Researcher: The target is a terminase small subunit from Eubacteriales: MANKRLNVTRREFSDSYRRHYRLYKNTIGDSKTRRLILFYSVECGLKSLIMKNTGNDTYEKLEKYCKGHGKGELVGHNIKEMLKEVNPRNAFVLKNIELKGSGGSVEPKKFNEMWRYGVAVADAREEEKAEYTLAKIAEWLNTRL

The starting design is a 76-residue minibinder: HLSRPTQHRQLAADLRTALDQAEMFRRDAQERGPGHKSDQSDFRQADAGFRDALERLRNFLNPGLTDDEVLAIAAQ

The predicted pose of the binder on its target:
């Protein structure tokens, strides 16, 4: 039997968003790990808000909803699509980050992988700007949850 | 279907976050200089979002308000 995804509740996503954001704010040192924690905070908060707005109180219900509406991106890591779902006119700027050398670029939906593995980027300021924007998304989520 | 006080809070929060975005990208573009076209494009996108959020709150409150008046209300 393939691994089953946990049937997380909306409240568990919301609690996880707050716990990860608090940890992000209190973490000192390794910027890559700190940013990974922030990414998960934003992802959990966005999923919780989508669940709140659509009336789906468990992740299994959200998955069925998304499959039935052609919105599969909302149940992965595509935080940019999740933002559009909850705020189509949002002003947040999240763009691809160029990797060092000939490594190409990383889309926002892959920032968790980039920070999990510590992949070298061409310009560290692009990571700083992405982190700032993600922190502002997390603060914005508090006004909606 | 949101109450009027809820709409006000959400529009104000949207404007405050859009302003933060525009200011950050403006500062970054200034530090890099006009030759960094990608940074100028980022600022233009953030600034467009700021102008949109500003107009949305202005129209909700009173279309006759100045930019500064709308911003002062959003900061409360």
């Amino acid at each position: 039997m393939a691994n089953k995804r946990l049937n997380v509740t909306r409240r568990e996503f919301s609690d996880s968003y707050r716990r990860h954001y608090r940890l992000y704010k209190n973490t000192i040192g390794d910027s890559k790990t700190r940013r990974l924690i922030l990414f998960y905070s934003v992802e959990c908060g966005l999923k919780s808000l989508i669940m709140k707005n659509t009336g789906n109180d468990t992740y299994e219900k959200l998955e069925k909803y998304c499959k039935g509406h052609g919105k599969g991106e909302l149940v992965g890591h595509n935080i940019k699509e999740m933002l559009k779902e909850v705020n189509p006119r949002n002003a947040f700027v999240l763009k691809n980050i160029e990797l060092k050398g000939s490594g190409g670029s990383v889309e926002p939906k892959k920032f968790n992988e980039m920070w999990r593995y510590g992949v070298a980027v061409a310009d560290a300021r692009e990571e700083e700007k992405a982190e700032y924007t993600l922190a502002k998304i997390a603060e914005w989520l508090n006004t909606r949850l | 279907h949101l109450s009027r006080p809820t709409q006000h809070r959400q529009l104000a929060a949207d404007l405050r976050t859009a302003l933060d975005q525009a200011e950050m990208f403006r500062r970054d573009a200034q530090e890099r200089g006009p030759g960094h076209k990608s940074d100028q494009s980022d600022f233009r996108q953030a600034d467009a979002g700021f102008r949109d959020a500003l107009e949305r709150l202005r129209n909700f409150l009173n279309p006759g308000l100045t930019d500064d008046e709308v911003l002062a209300i959003a900061a409360q």

Where do they meet?

Modeller: The binder's first helix lies along the target's helical surface from R125 to R144, which mixes basic side chains with the aromatics Y132 and W140. Its second helix mainly faces a target loop bearing R89, V93 and K95. Every structure here, and every gain, loss or tie, is computed rather than measured. Each candidate is built on and compared with the best design so far, the parent.

Researcher: Binder D52, in the second helix, forms a salt bridge with target R89. What does D52Y do?

Modeller: It comes out far behind in the prediction. The tyrosine rests against R89 but cannot pair with its charge, and binder Q21 loses a hydrogen bond to the target's V93 backbone. Packing seems a poor substitute for the bridge.

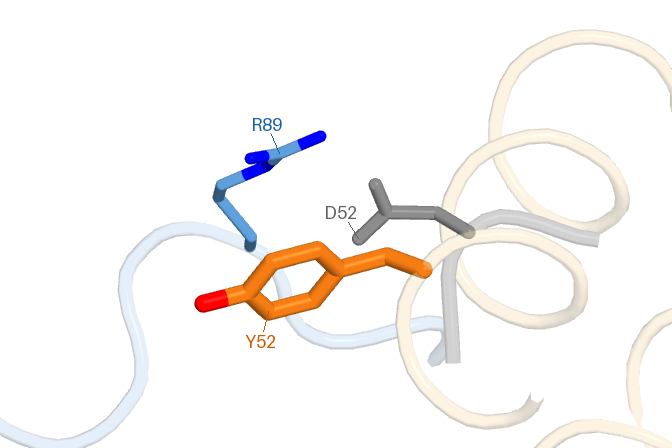
D52Y beside target R89, with the old side chain gray, the new one orange and target residues blue. Here and below, any dashes link polar atoms that lie close in one sampled model; the discussion ignores those that don't recur across predictions.

Researcher: And D52N, which swaps that bridging acid for an amide of similar size?

Modeller: The modelled interaction gets weaker. Asparagine hardly contacts target R89. With the shape nearly preserved, the missing charge is the likely cause.

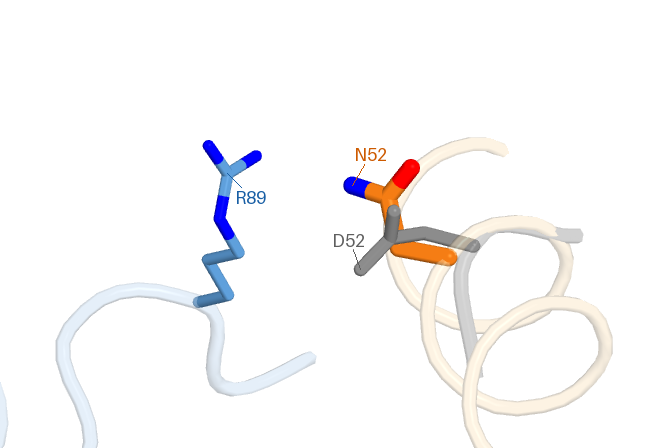
D52N beside target R89.

Researcher: In the binder's first helix, T17 sits against target F92 and W140. How does T17W fare?

Modeller: The predicted interaction is much weaker. Tryptophan keeps both neighbours and adds target K136, but binder A13 and Q21 lose touch with target T143 and T133, respectively. The large ring may disturb how the helix sits.

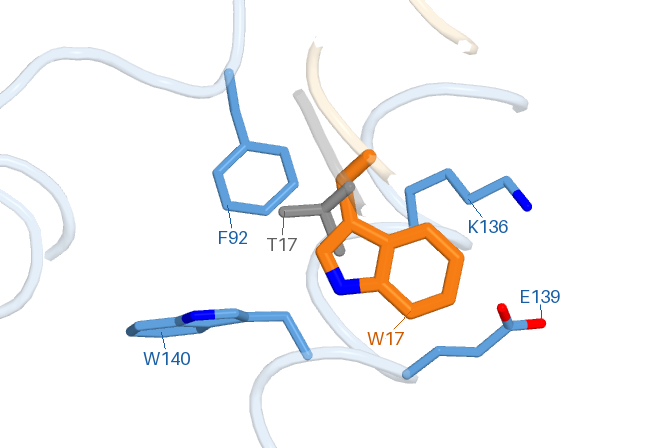
T17W among target F92, K136, E139 and W140.

Researcher: What about D52Q, putting a longer amide in place of the acid paired with target R89?

Modeller: That falls behind the parent in the prediction. Glutamine only grazes R89 despite its reach. All three neutral replacements do worse, suggesting that the negative charge matters here.

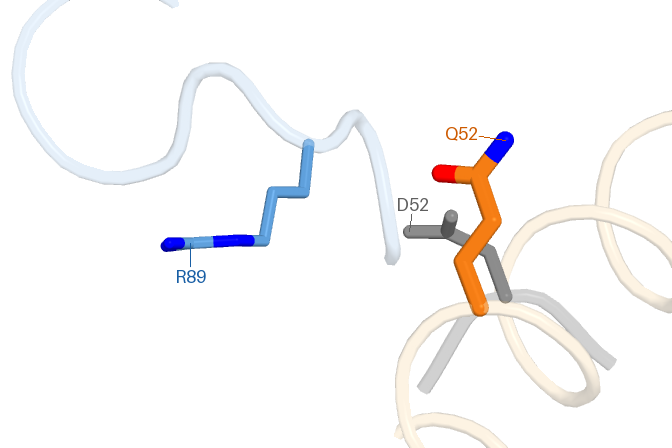
D52Q beside target R89.

Researcher: Binder A13, in the first helix, lies against target T143. What happens with A13S?

Modeller: Predicted binding weakens. Serine makes only glancing contact with target W140, T143 and R144. Its hydroxyl probably suits this spot less well than a plain methyl group.

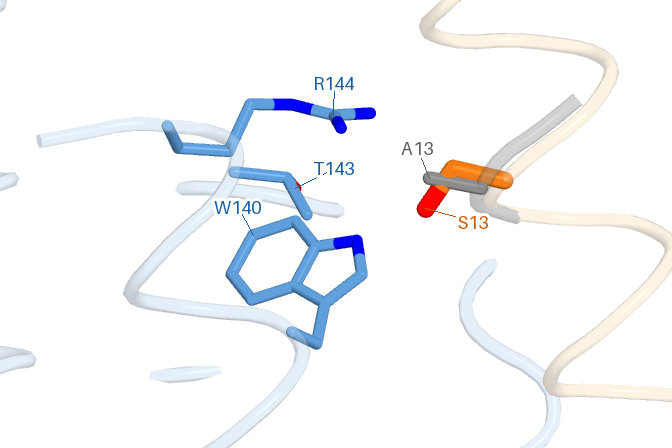
A13S near target W140, T143 and R144.

Researcher: D39, in the binder's second helix, bridges to target K129 but sits near the acidic target E126. What about D39L?

Modeller: The prediction is about level, so the parent stays. Leucine scarcely reaches either residue, and binder E31 and D42 lose bridges to target R125 and K129, respectively. Relief from repulsion may offset the lost attraction.

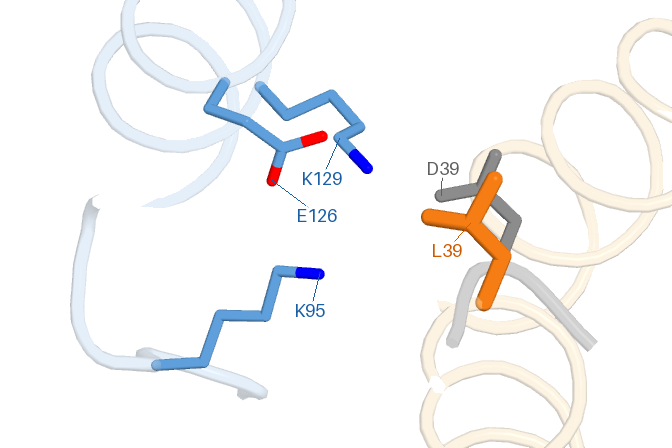
D39L near target K95, E126 and K129.

Researcher: And A13L, enlarging the alanine that meets target T143?

Modeller: It lands far behind in the prediction. Leucine barely meets T143, and the distant binder R32 loses its bridge to target D123. Taken with serine, this suggests that the position needs something both small and nonpolar.

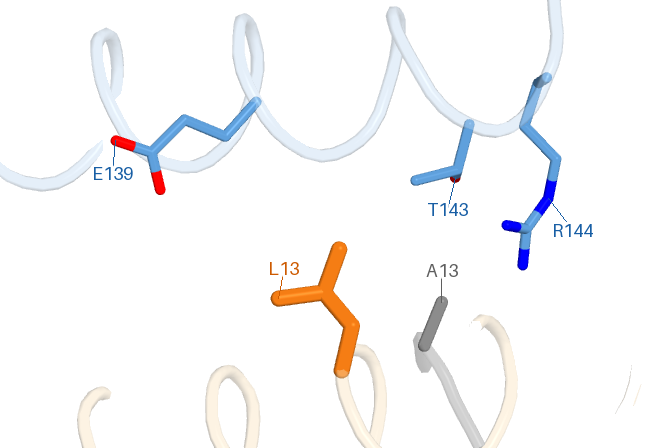
A13L near target E139, T143 and R144.

Researcher: Binder D42, in the second helix, pairs with target K95 and K129, close to target E126. What does D42Y give?

Modeller: A much weaker modelled interaction. Tyrosine lies against target V93 and K95 and hydrogen-bonds to the target's N96 backbone. That apparently cannot repay the loss of both salt bridges, along with one between binder D20 and target K136.

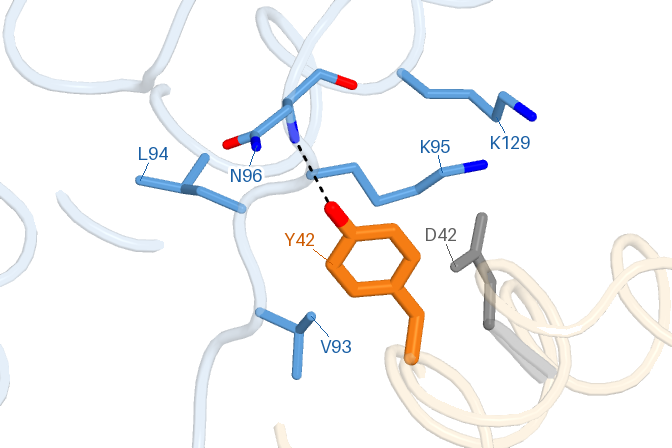
D42Y with target V93, K95, N96 and K129.

Researcher: Binder D14, in the first helix, hydrogen-bonds to target W140 and bridges to target R144. Binder R56, in the second, touches the like-charged target R89. How do D14V and R56D fare together?

Modeller: They come out far behind, and the prediction cannot place the binder with confidence. Valine can make neither of D14's polar contacts, a plausible cause, but the two changes cannot be judged separately.

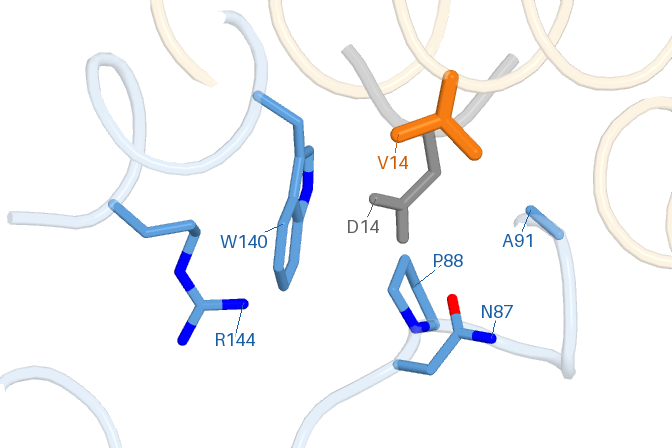
D14V with nearby target residues, including W140 and R144.

Researcher: In the binder's first helix, Q10 touches target R144, while R32 bridges to target D123, leans on target R125 and lies near target K129. What about Q10D with R32A?

Modeller: The pair trails the parent by a wide margin in the prediction. No reliable bound arrangement emerges, so there are no contacts to show which change is responsible.

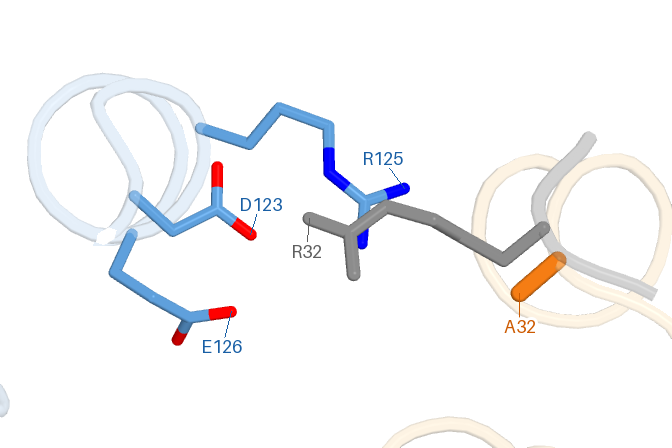
R32A near target D123, R125 and E126.

Researcher: D14E lengthens the acid that meets target W140 and R144. What follows?

Modeller: The modelled interaction gets far weaker, and the binder's placement becomes uncertain. Since the charge is unchanged, aspartate's exact reach probably matters for engaging both partners at once.

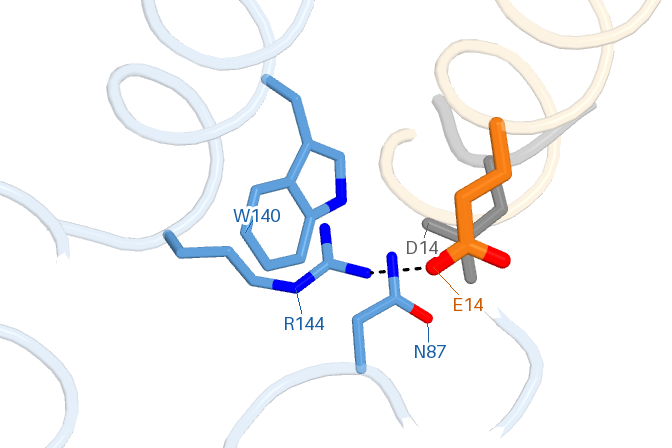
D14E near target N87, W140 and R144.

Researcher: G49, in the binder's second helix, just brushes target A91. How does G49W do?

Modeller: It drops far behind in the prediction. Tryptophan spreads across the target loop from N90 to V93, so the contacts alone don't explain the loss. Crowding of the loop is one possibility.

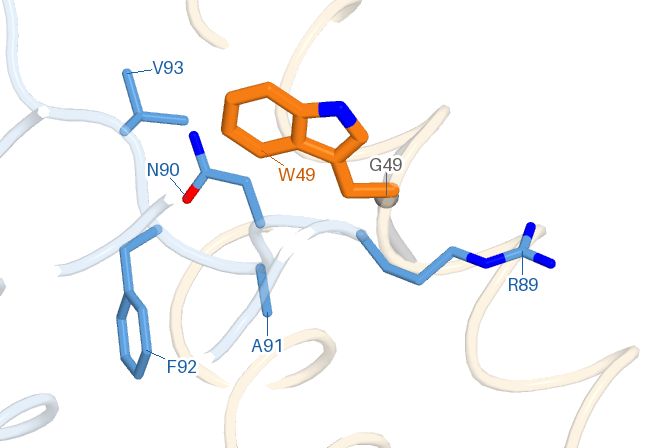
G49W beside target R89, N90, A91, F92 and V93.

Researcher: What about T17I, at the threonine against target F92 and W140?

Modeller: It comes out ahead in the prediction and becomes the parent. Isoleucine keeps both aromatics and adds target K136 and E139, while binder Q21 trades its contacts with target T133 for a hydrogen bond to the target's A91 backbone. A moderately sized nonpolar side chain seems to fill a space that tryptophan overfills.

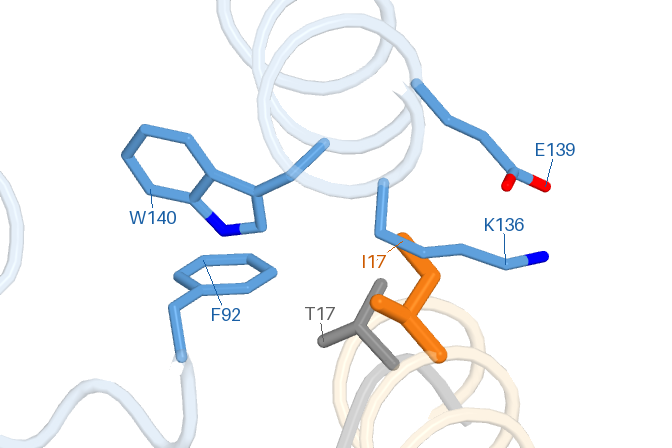
T17I among target F92, K136, E139 and W140.

Researcher: Binder R32 still bridges to target D123 and touches target R125, while E55, in the binder's second helix, has no steady partner. What do R32Q and E55D do?

Modeller: The modelled interaction is essentially unchanged, and neither is kept. Glutamine stays against R125, shedding both the bridge and the repulsion between arginines. Those effects may cancel, though E55D's share is unknown.

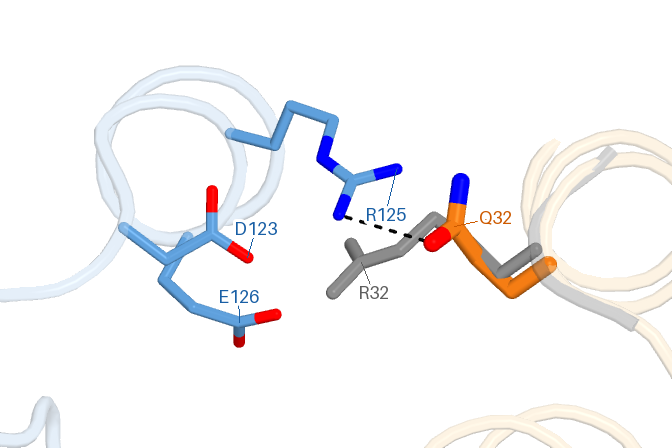
R32Q near target D123, R125 and E126.

Researcher: Binder Q21, in the first helix, touches target F92 and hydrogen-bonds to the target backbone at A91 and V93. What happens with Q21L?

Modeller: The modelled interaction gets stronger, and this candidate takes over as parent. Leucine gives up those hydrogen bonds and nestles among target F92, Y132, T133 and K136. It probably extends the nonpolar patch of binder I17, one helical turn away.

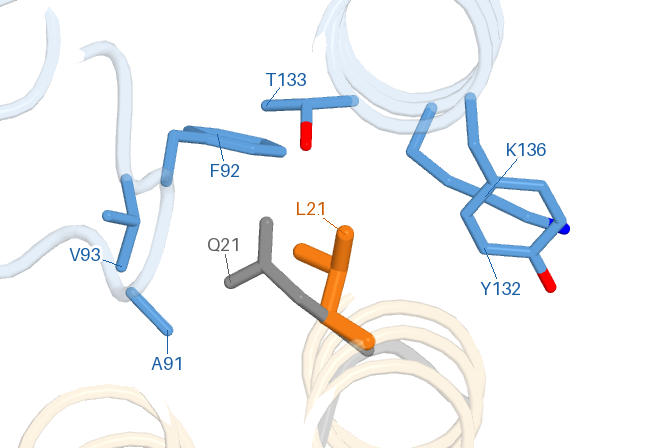
Q21L among target A91, F92, V93, Y132, T133 and K136.

Researcher: M24, in the binder's first helix, rests on target K129 and Y132, and binder D39 still bridges to K129 near target E126. What about M24Y with D39A?

Modeller: Together they move ahead in the prediction, and both are kept. Tyrosine holds methionine's partners, alanine makes no steady contact, and binder D42 regains a bridge to K129 that it loses with Q21L. The ring may pack better, or removing an acid may ease charge crowding, but neither change can be credited alone.

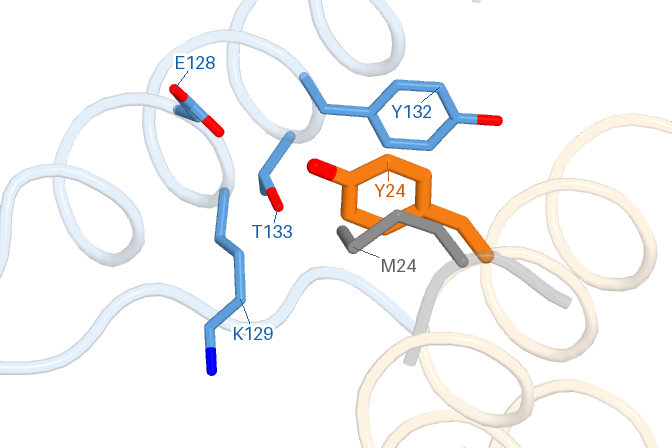
M24Y near target E128, K129, Y132 and T133.

Researcher: Which design ranks best overall?

Modeller: The one carrying T17I, Q21L, M24Y and D39A. It is far ahead of the start in the prediction, with a confidently modelled interface. Its sequence is: HLSRPTQHRQLAADLRIALDLAEYFRRDAQERGPGHKSAQSDFRQADAGFRDALERLRNFLNPGLTDDEVLAIAAQ

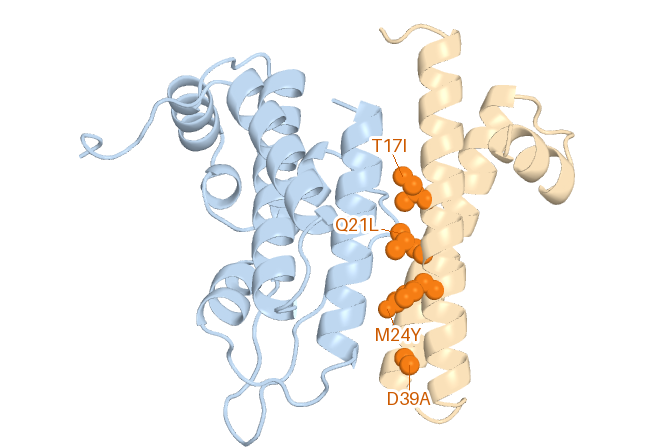
The whole final complex, with the target pale blue, the binder pale orange and side chains that differ from the start as orange spheres.

Researcher: So what does this target want from a binder?

Modeller: The predictions favor a nonpolar centre on the first helix, with medium-sized side chains at binder positions 17 and 21 against target F92, Y132, K136 and W140. Binder position 13 does best small and nonpolar, as alanine. Tyrosine at 24 and alanine at 39 are supported only as a pair.

Around that centre, they favor aspartates facing the target's basic residues: binder D14 to R144, with its hydrogen bond to target W140, binder D42 to K95 and K129, and binder D52 to R89. The bridges from binder positions 32 and 39 look more dispensable.

They argue against neutral replacements for binder D42 or D52, lengthening D14, and bulk such as leucine at 13 or tryptophan at 17 or 49. On this surface, touching more residues appears to help only when the side chain fits and the key charge pairs survive.